# Shaping an antibody interface against a DUF393 protein

The target is a DUF393 domain-containing protein from Pseudomonadota. The site considered here includes a short helix, the loop after it and a neighbouring pair of strands.

Target sequence: MITVYYDGICSLCSREIAHYKKIAPPNIIRWVDVNKDTSELSNYGINQIDALKYLHVIDQSGQIKIGADAFELIWSLLPRWKFLSIIIRVPIVKYFAKYAYTFFANKRFSKAQHCQILLKSN

Starting antibody Fv: VH: QVQLVQSGAEVKKPGASVKVSCKASGYTFTNYVINWVRQAPRQGLEWMGMINIEYGRTRYAQKFKDRVTMTRDTSTSTVYMELSSLRSEDTAVYYCARGLTPRRPIALAYWGQGTLVTVSS VL: DIVMTQTPLSLSVTPGQPASISCRSSESLLGSNGDTRLYWYLHKPGQPPQLLIYLVSNRFSGVPDRFSGSGSGTDFTLKISRVEAEDVGVYYCMQSRNLPRTFGGGTKVEIK

Binder residues carry the prefix H: (heavy chain) or L: (light chain), and target residues have no prefix. Numbering is sequential along each chain. All structures and outcomes are computed predictions, untested by experiment. Each variant is made from and compared with the current lead, initially the starting design.

## The heavy chain around target Y44

With H:N52->D, the predicted association with the target deteriorates. The asparagine, in CDR-H2, hydrogen-bonds to the backbone of Y44, whereas the aspartate cannot be placed reliably. Aspartate has a similar shape but is charged and lacks the amide donor, so the loss of that bond is a plausible cause.

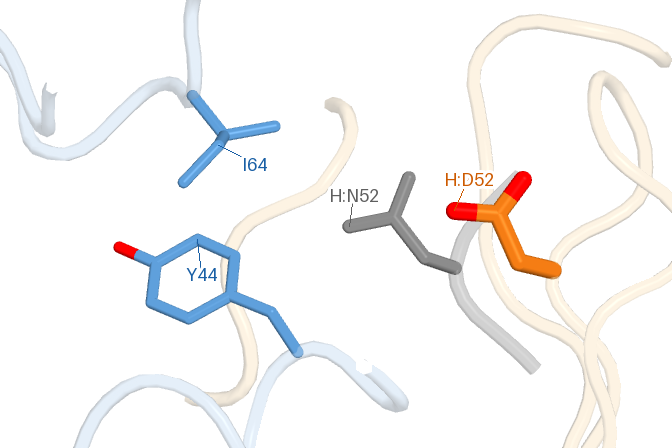
H:N52->D beside Y44 and I64, with the old side chain in gray, the new one in orange and target residues in blue. Here and below, any dashes link polar atoms that lie close in one sampled model; the text goes by what most predictions agree on, which may be fewer bonds.

For H:N52->I, the modelled interface is likely worse than that of the current lead. Isoleucine's position is uncertain, and its side chain cannot hydrogen-bond to Y44. Hydrophobic surface appears to be a poor substitute for the amide.

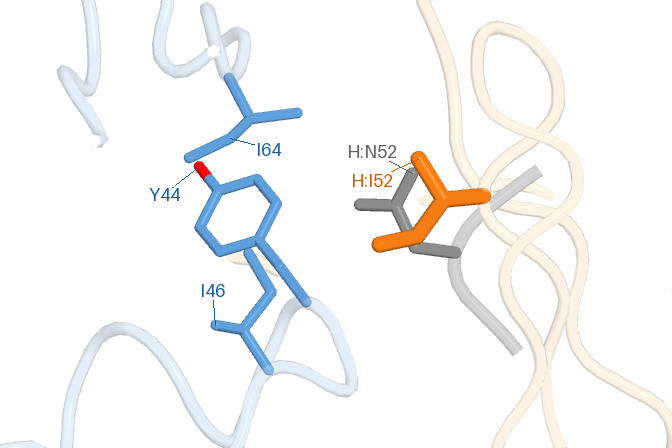
H:N52->I with target Y44, I46 and I64.

In CDR-H3, H:P105->A decreases predicted affinity. Proline rests against N43 and Y44, while no dependable arrangement emerges for alanine. The ring may both supply contact surface and hold the loop in shape.

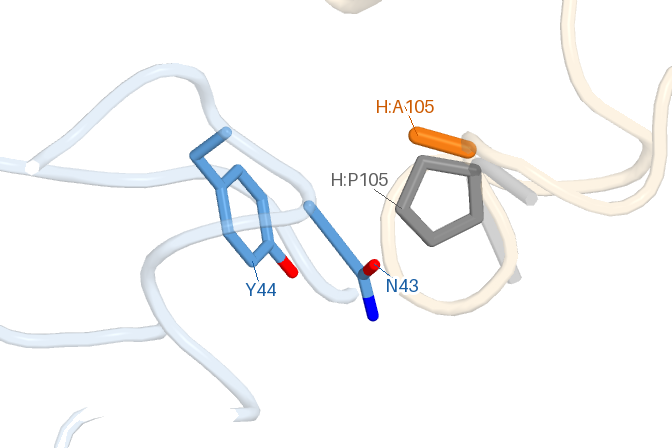
H:P105->A next to target N43 and Y44.

With H:M50->Q, association seems to weaken in the prediction. This CDR-H2 methionine lies across N43, Y44 and G45, but the contacts of glutamine remain unresolved. Since the two have similar reach, the cost may come from burying a polar amide.

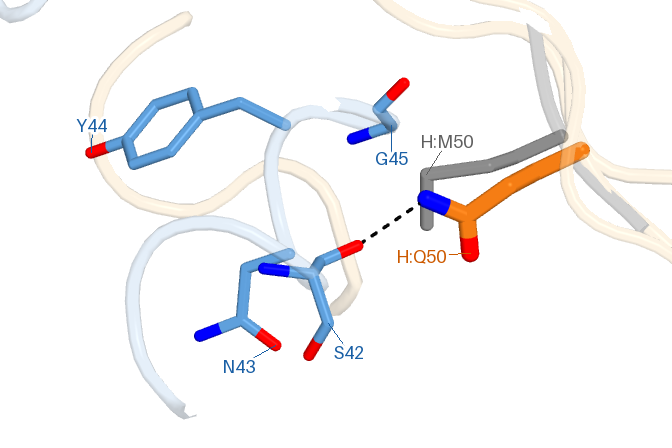
H:M50->Q alongside target S42, N43, Y44 and G45.

For H:T58->I, the computed interface is probably on a par with the current lead's. Either side chain only grazes G45 from CDR-H2, which may explain the tolerance. Elsewhere, H:R57 gains contact with G45 and H:P105 loses contact with Y44. The change is not kept.

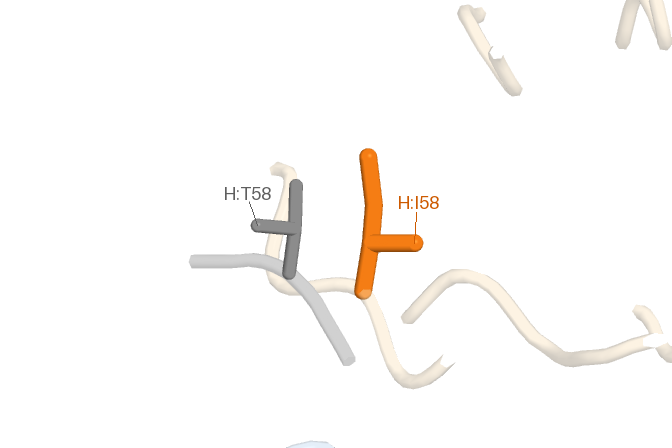
H:T58->I, with no target residue near enough to show.

The H:N52->Y change sharply decreases predicted affinity. A bulky ring replaces the amide that bonds to Y44, and it has no trustworthy placement. All three replacements remove that amide, and tyrosine may add crowding as well. The starting design remains the current lead.

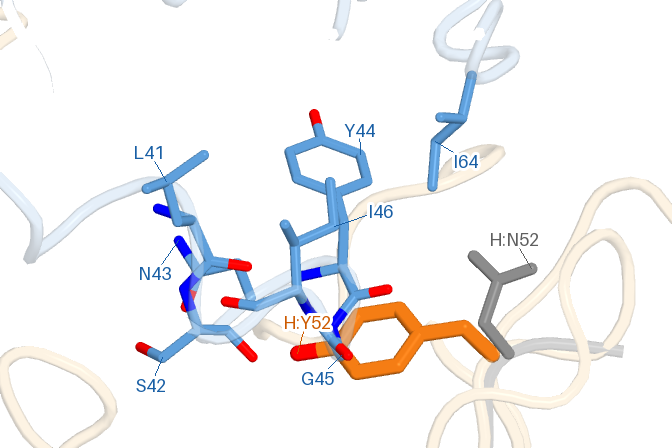
H:N52->Y overlaid on the earlier design's pose, with target L41 through I46 and I64.

## CDR-L1 and the target helix

With L:R37->Y, the predicted association improves. Arginine only skims S39, E40 and N43, and tyrosine stays in similarly faint contact with E40 and N43, so the contacts do not explain the gain. This variant becomes the current lead.

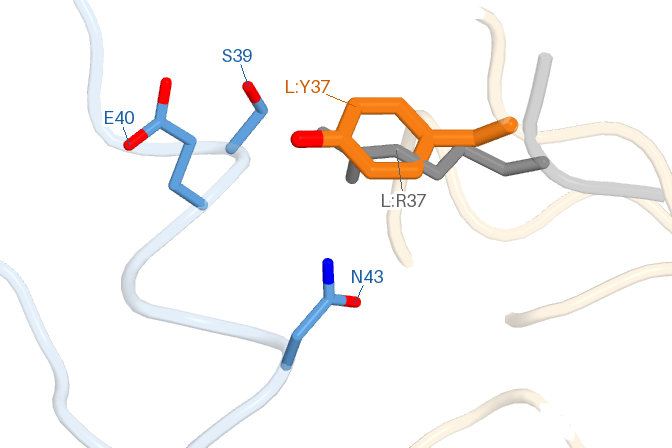
L:R37->Y near target S39, E40 and N43.

## CDR-H2 and the target isoleucines

For H:Y55->L, the modelled interface is likely better than the current lead's. Tyrosine hydrogen-bonds to the I64 backbone and leans on I64 and I66, whereas leucine settles against I46 and I66. A compact aliphatic side chain may fit this hydrophobic patch well enough to outweigh the lost bond.

Elsewhere, the H:P102 backbone gains a hydrogen bond to Y44, while H:R59 loses one to the I46 backbone and L:R101 stops packing against S42. The change is carried forward with L:R37->Y.

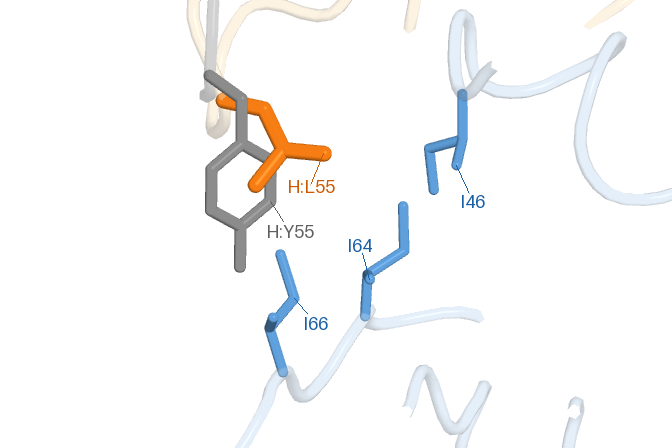
H:Y55->L among target I46, I64 and I66.

## Contacts along the helix and the strand turn

In CDR-L3, L:R97->I leaves predicted affinity essentially unaltered. Arginine's hydrogen bond to S39 gives way to a glancing contact, while H:R59 regains its bond to the I46 backbone. One may offset the other, and the current lead stands.

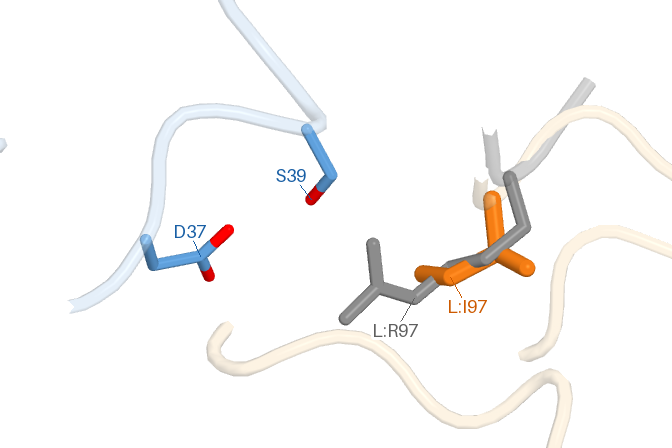
L:R97->I with target D37 and S39.

With H:N31->L, the computed association seems to hold. Both side chains sit against Q63, suggesting that this CDR-H1 contact does not depend on polarity. Asparagine is retained.

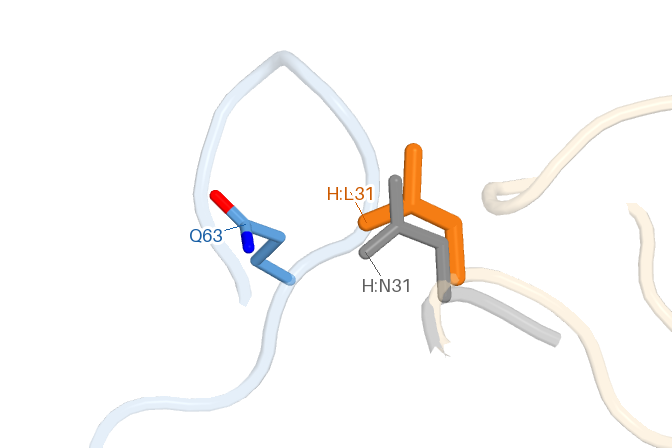
H:N31->L beside target Q63.

For L:R101->L, the predicted interface is likely about equal to the current lead's. This CDR-L3 arginine hydrogen-bonds to N43 and the S42 backbone, while leucine makes no lasting contact with the target. Other gains may compensate: H:V33 meets Y44, H:R59 bonds to the I46 backbone, and the L:S96 backbone bonds to N43. The change is not carried forward.

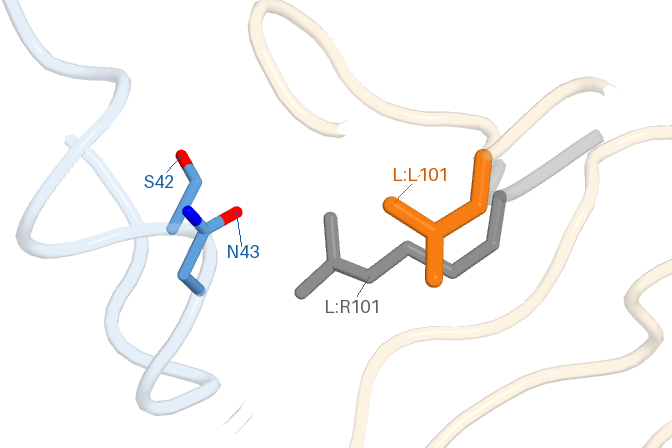
L:R101->L near target S42 and N43.

In CDR-H3, H:R103->T makes little difference to expected affinity. Arginine hydrogen-bonds to the D59 backbone and lies along S61 and G62, but the shorter threonine reaches only S61. The bond from H:R59 to I46 again returns, possibly balancing the loss. The current lead keeps its arginine.

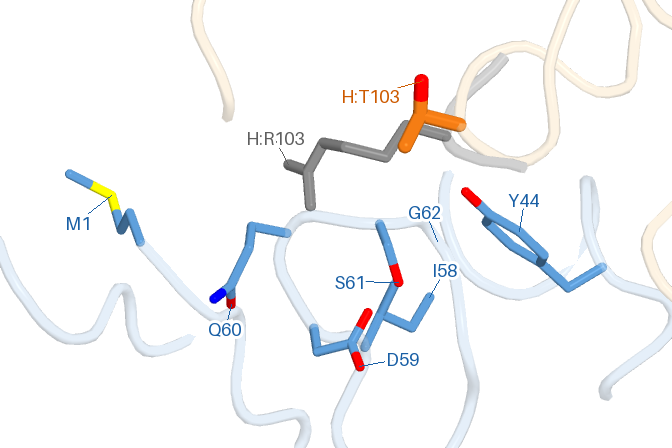
H:R103->T with target M1, Y44 and I58 through G62.

## CDR-H3 beside target N43

With H:I106->D, the modelled association improves. Both residues rest against N43, so that contact alone does not account for the result. The gains lie elsewhere: H:V33 packs against Y44, and H:R59 hydrogen-bonds to S42 and the I46 backbone. A small polar residue may suit the amide of N43 and let the surrounding loops seat more closely. This variant becomes the current lead.

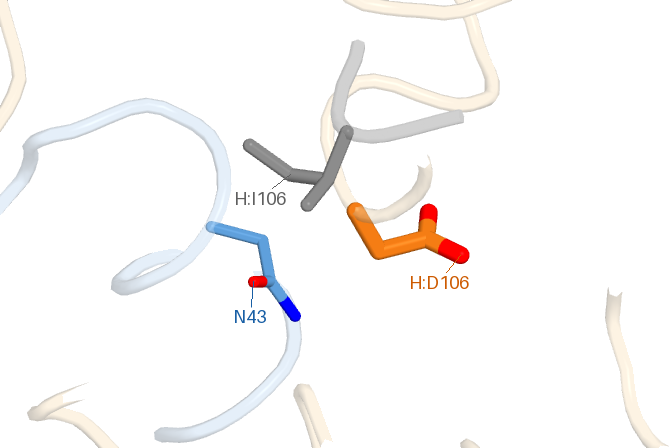
H:I106->D beside target N43.

For H:D106->F, the predicted interface is likely far worse than the current lead's. Phenylalanine still touches N43, and new contacts join H:N31 to Q63, H:N52 to Y44 and, by a hydrogen bond, L:N33 to E40. However, H:M50 loses G45, H:L55 loses I64, and H:R57 loses its hydrogen bond to target H56. The large hydrophobic ring may shift the binder and loosen the fit of CDR-H2. Aspartate stays.

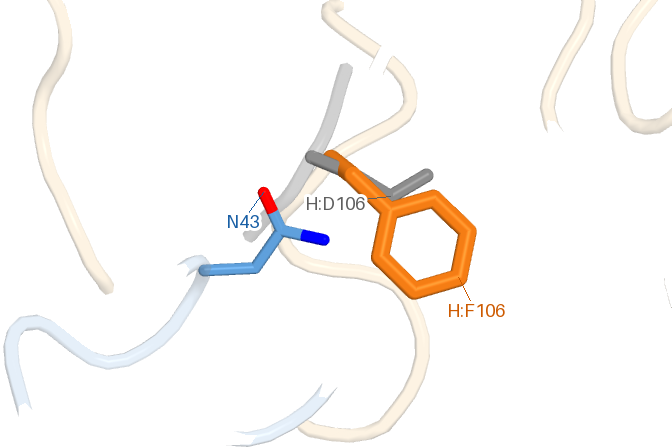
H:D106->F beside target N43.

## The interface as a whole

The best design of the series combines L:R37->Y + H:Y55->L + H:I106->D, and its predicted interface ranks far above that of the start.

Final sequence: VH: QVQLVQSGAEVKKPGASVKVSCKASGYTFTNYVINWVRQAPRQGLEWMGMINIELGRTRYAQKFKDRVTMTRDTSTSTVYMELSSLRSEDTAVYYCARGLTPRRPDALAYWGQGTLVTVSS VL: DIVMTQTPLSLSVTPGQPASISCRSSESLLGSNGDTYLYWYLHKPGQPPQLLIYLVSNRFSGVPDRFSGSGSGTDFTLKISRVEAEDVGVYYCMQSRNLPRTFGGGTKVEIK

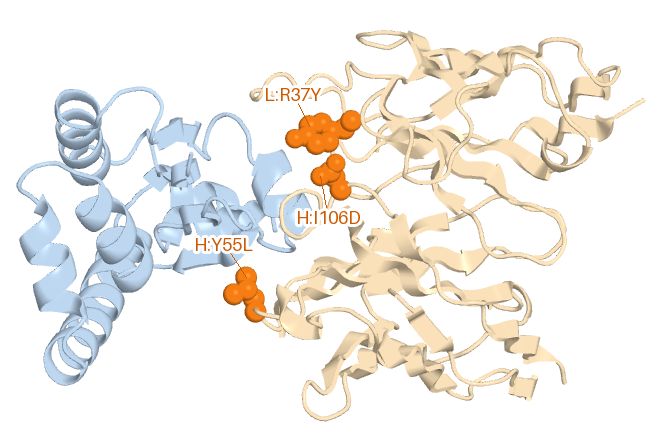
The final complex, with the target in pale blue, the binder in pale orange and the side chains that differ from the start as orange spheres.

This confidently modelled interface centres on the target stretch from S42 to I46. There the predictions favor an amide at H:52 to bond with the Y44 backbone, methionine at H:50 and proline at H:105. They also prefer leucine to tyrosine at H:55, which in the final model lies against I46 and I64. Small, polar aspartate is favored at H:106, and tyrosine over arginine at L:37. Around this core, H:R57 forms a salt bridge with D50 and H:R59 bonds to S42 and I46, although no variant tests either position.

The single changes tried at H:31, H:58, H:103, L:97 and L:101 are tolerated, even where a hydrogen bond disappears. The predictions argue against replacing the H:N52 amide, trimming H:P105 to alanine, making H:M50 polar or placing a bulky aromatic ring at H:106.